Scientist: The target is a DUF2249 domain-containing protein from Aquabacterium sp.

Its sequence, possibly a single domain, is: MSELSTGGLLDVRHLRPHERHAVILASFDALAEGQAIEVVSDHQPVALYHQFASIRRDQFRWESVECGPQVWRVRIQRQDGSFA

The starting minibinder is: PLLFAAGEAPEGLMSVARFRRIFRAFRALDRAVARGRPLARRDRRIIADFAALPQNRALGDDFIDLIVTSVRRSPRQAERMERAFRRIVREAQ

Modelled complex:
């Protein structure tokens, strides 16, 4: 429970663009089943969603919490612990 | 096949076909940059047309990030891709 009790907020707006997906994926992979991260971004995360759908299929839930126009926030929940 | 993001509005989101076309053009950019070769005219036009809209420029950075992460490119290669993309944006203005 408390391992990721910081609210799971990951604001990537201060990261270089090419660093964001790797950090997001690492944070997601560290989650226990049922835990979530919230990613805060400066644009609609189209490519991020497609990456998750391709390499973590059936292992995540995706919920848009805030939809711009300045801030996009998405909650990505680890669905199970099964192998990809 | 790539899916529409859950909880996002359907309107204004990139179709799977369009996403694949843009993605392939950025993959070609990655290969061109890695080999020190000019980008093929067709792919350059696709990227330039895409980036003509300011809101798509941030999405272009997102495509670069996806590629860099997926093929495990070095930070130097990622920076080269970013510079090449910005050059295409400037020349398209």
């Amino acid at each position: 429970m408390s391992e990721l009790s910081t609210g799971g907020l990951l604001d990537v707006r201060h990261l270089r663009p090419h660093e964001r997906h790797a950090v997001i994926l690492a944070s997601f992979d560290a989650l226990a089943e049922g835990q979530a991260i919230e990613v805060v971004s400066d644009h609609q995360p189209v490519a991020l969603y497609h990456q998750f759908a391709s390499i973590r299929r059936d292992q995540f839930r995706w919920e848009s919490v805030e939809c711009g126009p300045q801030v996009w926030r998405v909650r990505i929940q680890r669905q199970d612990g099964s192998f990809a | 096949p790539l899916l529409f993001a859950a909880g996002e509005a359907p309107e204004g989101l990139m179709s799977v076909a369009r996403f694949r076309r843009i993605f392939r053009a950025f993959r070609a950019l990655d290969r061109a940059v890695a080999r020190g070769r000019p980008l093929a005219r067709r792919d350059r036009r696709i990227i330039a047309d895409f980036a003509a809209l300011p809101q798509n420029r941030a999405l272009g950075d997102d495509f670069i990030d996806l590629i860099v992460t997926s093929v495990r490119r070095s930070p130097r290669q990622a920076e080269r891709m970013e510079r090449a993309f910005r050059r295409i944006v400037r020349e398209a203005q």

Colleague: All structures and binding outcomes here are computational predictions, not experimental measurements.

Scientist: What happens when the binder takes D65S and L66Y, both in helix 3?

Colleague: The mutant is favored by the calculation and becomes the working design. Binder D65 hydrogen-bonds to the target backbone at R20 and H21, whereas the smaller, neutral serine does so at P17 and H21. Tyrosine keeps leucine's packing against target A47 and Q51, reaches H50, and bonds to H21 through its own backbone. Binder L3 also meets target H50, and binder E11 meets target Q44 and C67. Either mutation could be responsible.

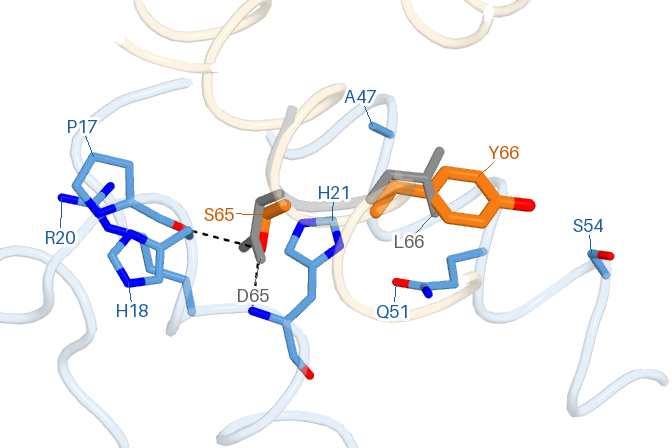
D65S and L66Y near target P17, H21, A47 and Q51, with old side chains gray, new ones orange and target residues blue. Throughout, dashed lines are the polar contacts of just the one model drawn; the text goes by what most predictions agree on, which may be fewer bonds.

Scientist: What about P75D, in helix 4?

Colleague: It is a predicted gain and is carried forward. Proline only grazes target H18, while aspartate forms a salt bridge with target R16. That attraction seems to outweigh the like charge of nearby target E19. Farther away, binder G12 and L13 pick up contacts with target Q44.

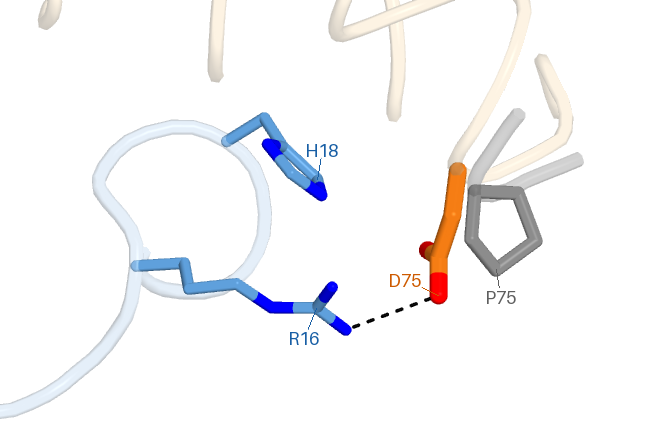
P75D beside target R16 and H18.

Scientist: How do F19M and T69I fare together?

Colleague: They score far below the working design. There, binder F19 in helix 1 rests against target V46, A47 and H50, and binder T69 in helix 3 against target A22. The mutant cannot be placed reliably, so its contacts are unknown. Losing the aromatic ring or the hydroxyl could each matter.

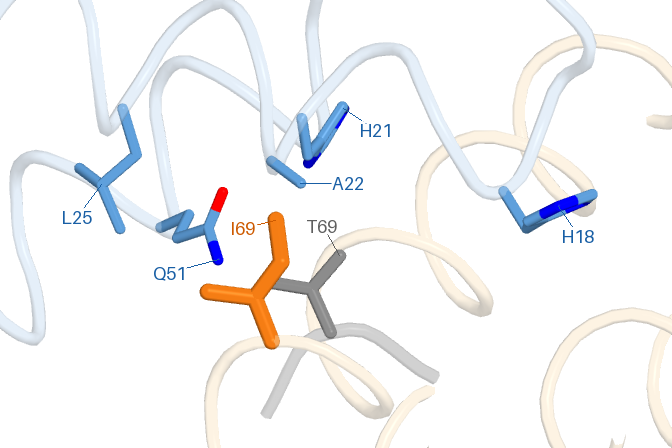
T69I with target H21, A22, L25 and Q51.

Scientist: And S65T alone?

Colleague: It is strongly disfavored by the calculation. Binder S65 nestles against the start of a target helix, hydrogen-bonding to the backbone of P17, H18 and H21. Threonine keeps the hydroxyl, yet no dependable bound arrangement emerges. Since the larger aspartate can sit here, the likely trouble is branching right beside the backbone.

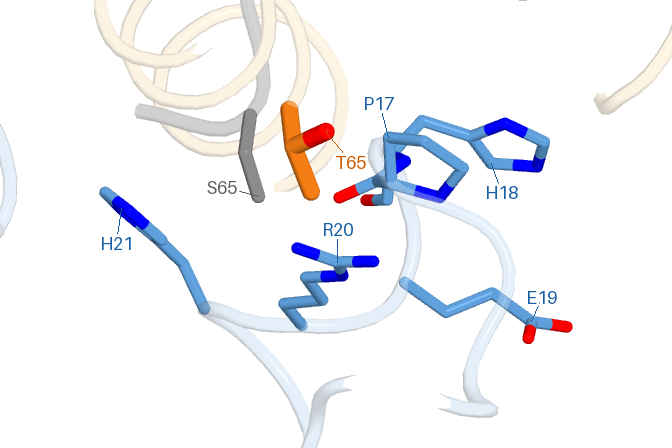
S65T laid onto the earlier design's pose, beside target P17 through H21.

Scientist: What do F63M and R73L do?

Colleague: This mutant outperforms the working design in silico and replaces it. Binder F63 in helix 3 leans on target A47, which methionine hardly reaches, and loop position 73 has no lasting target contact either way. Elsewhere, binder L59 gains target A47, binder T69 gains target L25, and binder D62 moves its hydrogen bond from target H21 to H43. Binder M14 and F19 let go of target V46. Removing the ring may let helix 3 settle differently, but R73L could also contribute.

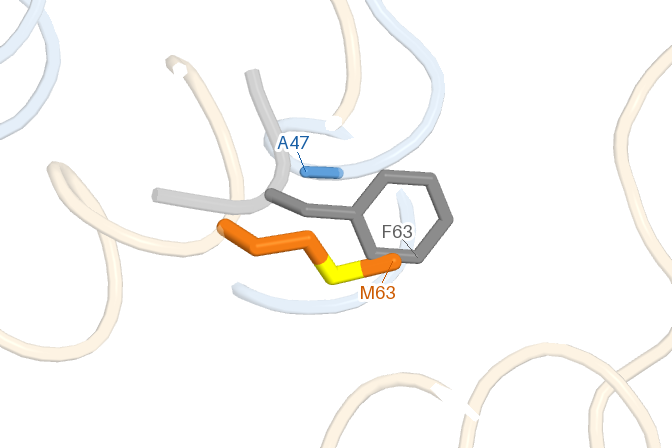
F63M beside target A47.

Scientist: Suppose we combine D62S and A78G?

Colleague: That gives a large predicted loss. Serine in helix 3 keeps aspartate's hydrogen bond to target H43 but loses the packing, and glycine in helix 4 gives up most of alanine's contact with target H18. Both remove surface, and glycine may also loosen its helix. A new contact between binder E82 and target P17 apparently cannot compensate.

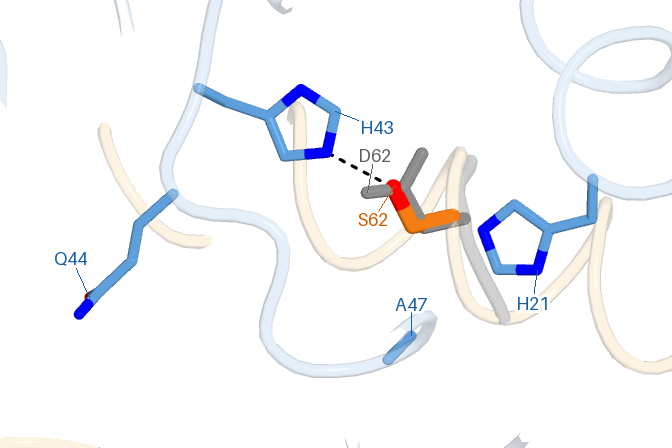
D62S among target H21, H43, Q44 and A47.

Scientist: How about Y66R with D75K?

Colleague: The pair underperforms badly in silico. In the working design, binder Y66 lies against target Q51 and binder D75 pairs with target R16. The mutant has no trustworthy placement to compare. Lysine would presumably repel R16, though replacing the tyrosine ring with another positive charge may hurt too.

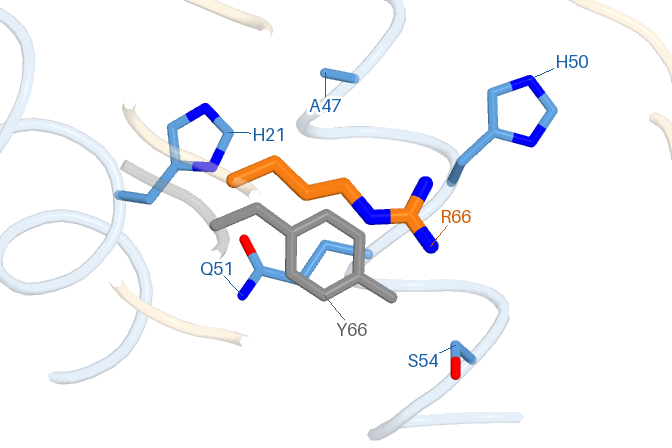
Y66R with target A47, H50, Q51 and S54.

Scientist: And Y66W with E82Y?

Colleague: That mutant scores far below the working design. Tryptophan extends the contact from target Q51 to H50 and S54. In helix 4, tyrosine stays against target H18 as glutamate does, now bonding to its backbone. However, binder T69 loses target H21, L25 and Q51, suggesting that the extra bulk at one or both positions lifts it away.

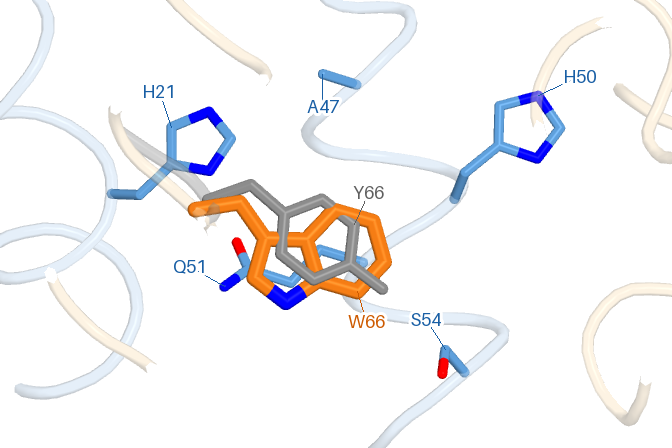
Y66W near target H50, Q51 and S54.

Scientist: What comes of D61Y and A78H?

Colleague: The calculation strongly disfavors them. Binder position 61 in helix 3 still meets target P17, and position 78 still meets target H18, but the binder shifts. Its S70 gains a hydrogen bond to target Q51, while its S65 loses target H18 and its M14 loses a backbone bond to target H50. The larger rings may fit only by displacing other contacts.

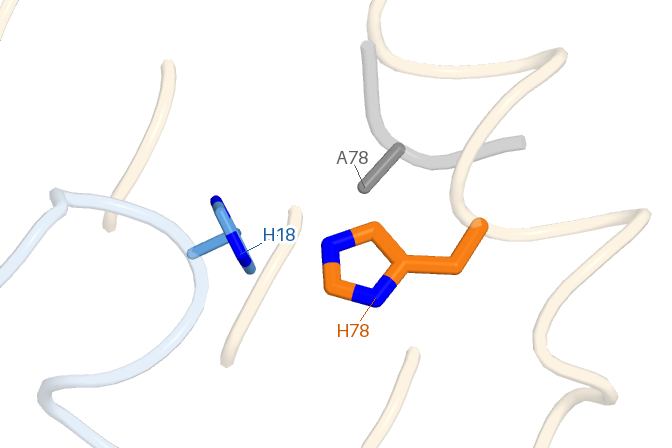
A78H beside target H18.

Scientist: What if A78S is paired with S15G?

Colleague: The predicted loss is large. Serine sits against target H18 much as alanine does, and binder loop position 15 only brushes target H50 before and after. The contacts do not explain the drop.

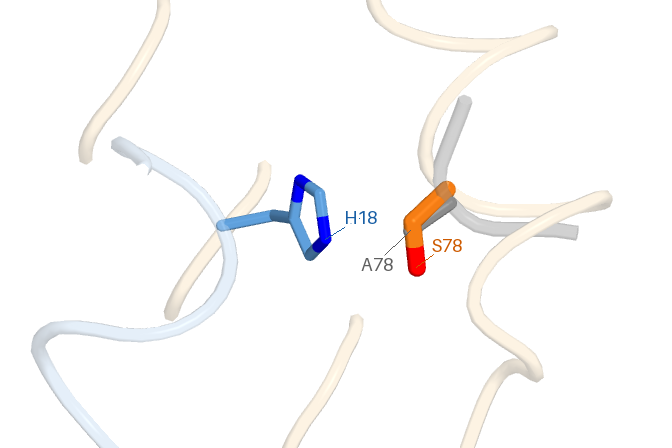
A78S beside target H18.

Scientist: How does I64T do, in helix 3?

Colleague: It underperforms by a wide margin in silico. Both side chains merely skim target H18, so the interface offers no clear reason. Threonine is more polar and less suited to helices, and might weaken the binder's own fold.

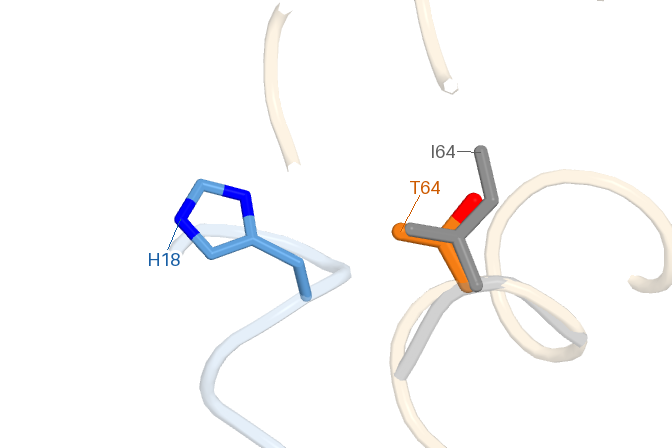
I64T near target H18.

Scientist: What about the loop mutations E8L and G12Q?

Colleague: They score about level with the working design, which stays as it is. Binder positions 8 and 12 lose faint contacts with target Y49 and Q44, respectively, and binder L13 comes off target Y49. These contacts appear dispensable.

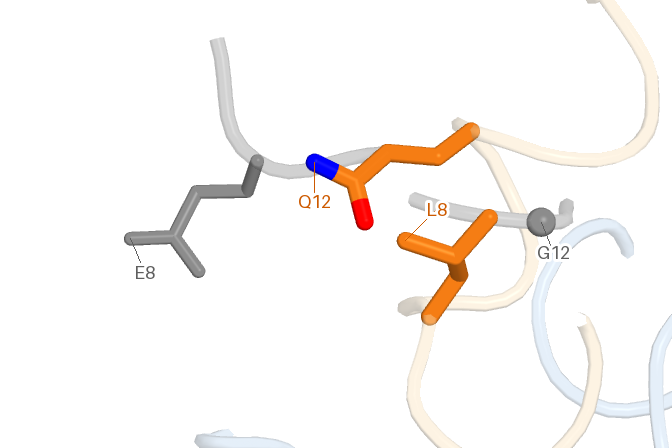
E8L and G12Q with the old binder laid onto the new pose and no target residue close enough to draw.

Scientist: And M63L?

Colleague: The calculation has no real preference, so methionine stays. Leucine likewise hardly reaches target A47, suggesting that either nonaromatic, hydrophobic side chain serves here.

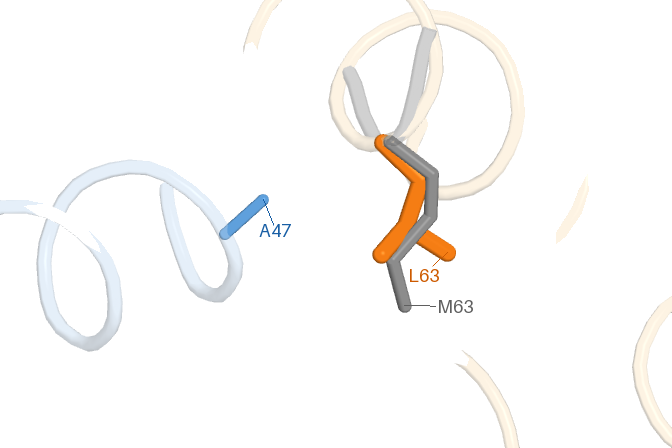
M63L beside target A47.

Scientist: What happens with E11M and V16P?

Colleague: The result is a predicted tie, and neither is kept. Methionine drops the binder loop's light touch on target Q44, while proline in helix 1 lies more firmly against target H50 than valine does. Proline is probably tolerated because it sits at the helix's beginning, where no backbone NH is needed for helical bonding.

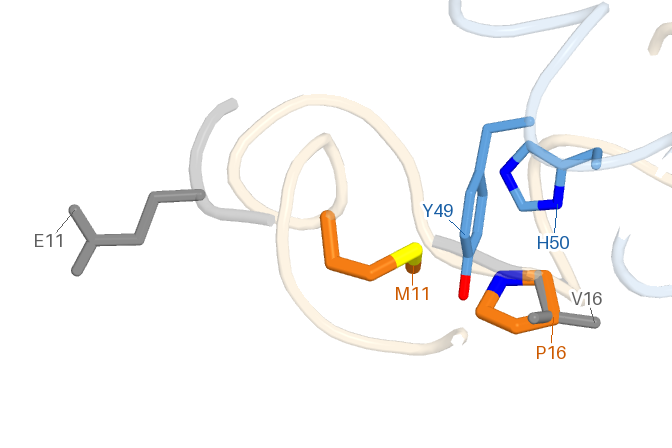
V16P and E11M with target Y49 and H50.

Scientist: How do E8D and A58V compare?

Colleague: They score far below the working design. Aspartate loses a marginal contact with target Y49, and valine in helix 3 meets target H43 just as alanine does. The earlier mutant containing E8L sheds the same contact harmlessly, so suspicion leans toward the branched valine, but the contacts do not settle it.

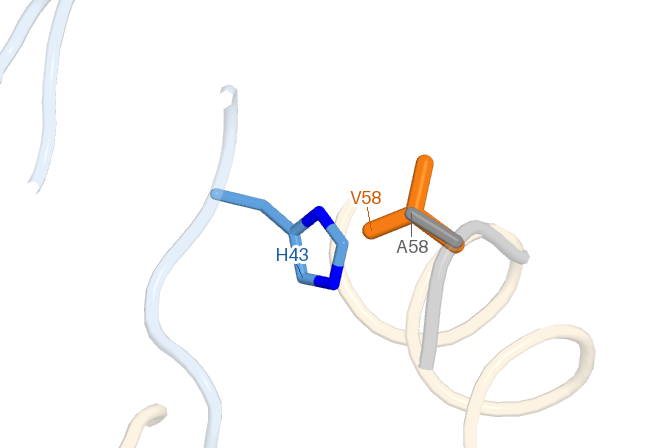
A58V beside target H43.

Scientist: What does T69E do?

Colleague: It is about neutral in silico, and threonine stays. Glutamate preserves the packing against target H21, A22 and L25 and the hydrogen bond to target Q51, while binder D75 gains a bond to target H18. The site seems to accept different shapes that combine packing surface with a polar group.

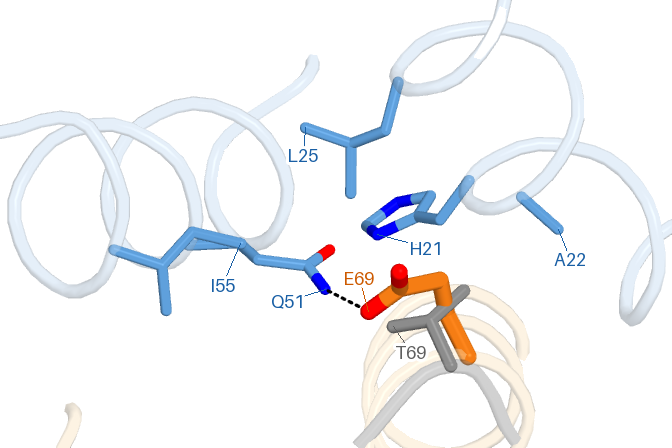
T69E among target H21, A22, L25 and Q51.

Scientist: And A9P with A28Q?

Colleague: There is essentially no predicted change, so neither is adopted. Proline turns a glancing loop contact with target Y49 into packing, and binder P10 reaches target W62. Binder position 28 in helix 1 has no stable target contact either way. More contact along this loop seems to add little.

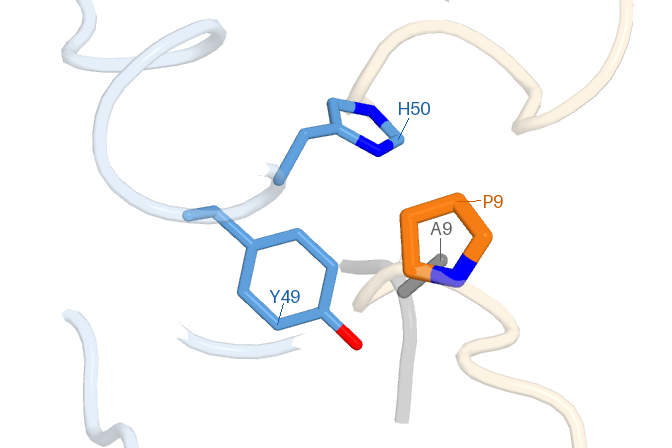
A9P near target Y49 and H50.

Scientist: What about L59F and D62E, in helix 3?

Colleague: The mutant is disfavored by the calculation. Phenylalanine covers target V46 and A47 as leucine does. Glutamate keeps the hydrogen bond to target H43 and adds bonds to H21 and the backbone of V46, A47 and L48. Burying its charge or accommodating the ring may cost more than those bonds return, though the contacts alone do not explain the loss.

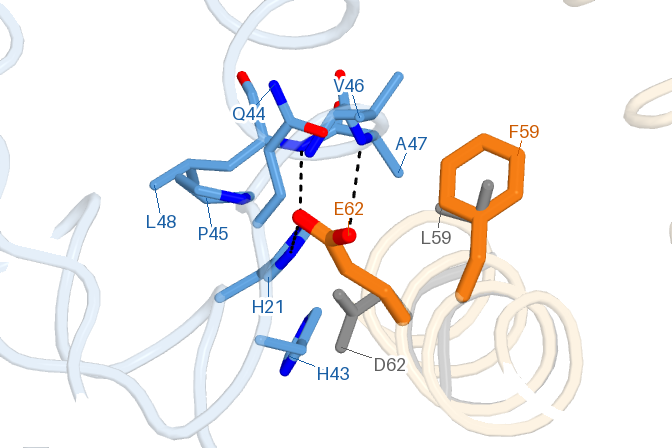
D62E and L59F with target H21 and H43 through L48.

Scientist: Which design comes out best overall?

Colleague: The one carrying F63M, D65S, L66Y, R73L and P75D. It scores far above the start, and its interface is confidently predicted.

Its sequence is: PLLFAAGEAPEGLMSVARFRRIFRAFRALDRAVARGRPLARRDRRIIADFAALPQNRALGDDMISYIVTSVRLSDRQAERMERAFRRIVREAQ

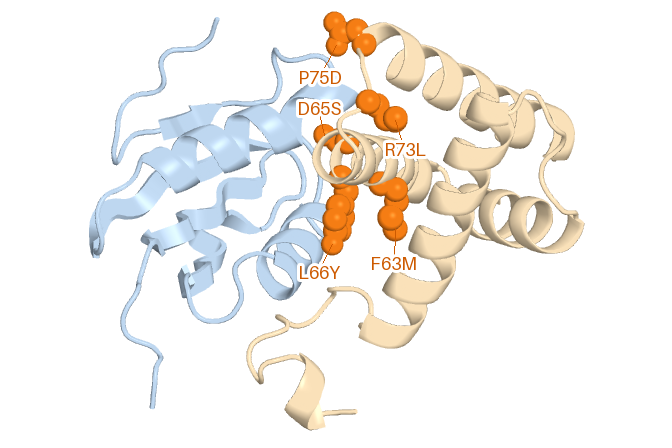
The whole final complex, with the target pale blue, the binder pale orange and side chains that differ from the start as orange spheres.

Scientist: So what does this target want from a binder?

Colleague: The predictions favor a closely fitted helix 3. That means a small, unbranched serine at binder position 65 against the target backbone at P17, H18 and H21, tyrosine at 66 against target Q51, and threonine or glutamate at 69 to combine packing with a hydrogen bond. Binder A58 and D62 meet target H43, while the hydrophobic binder residues L13, F19 and L59 cover the target patch around V46, A47, Y49 and H50. On helix 4, the favored design sets acidic D75 and E79 against target R16, and its A78 and E82 against target H18.

The predictions argue most directly against threonine at binder positions 64 and 65. With less certainty, because these mutations come in pairs, they discourage replacing binder F19, A58, D62 or A78, putting arginine or tryptophan at 66, or making 75 positive. They favor preserving the close central fit over adding bulk to reach more of the target.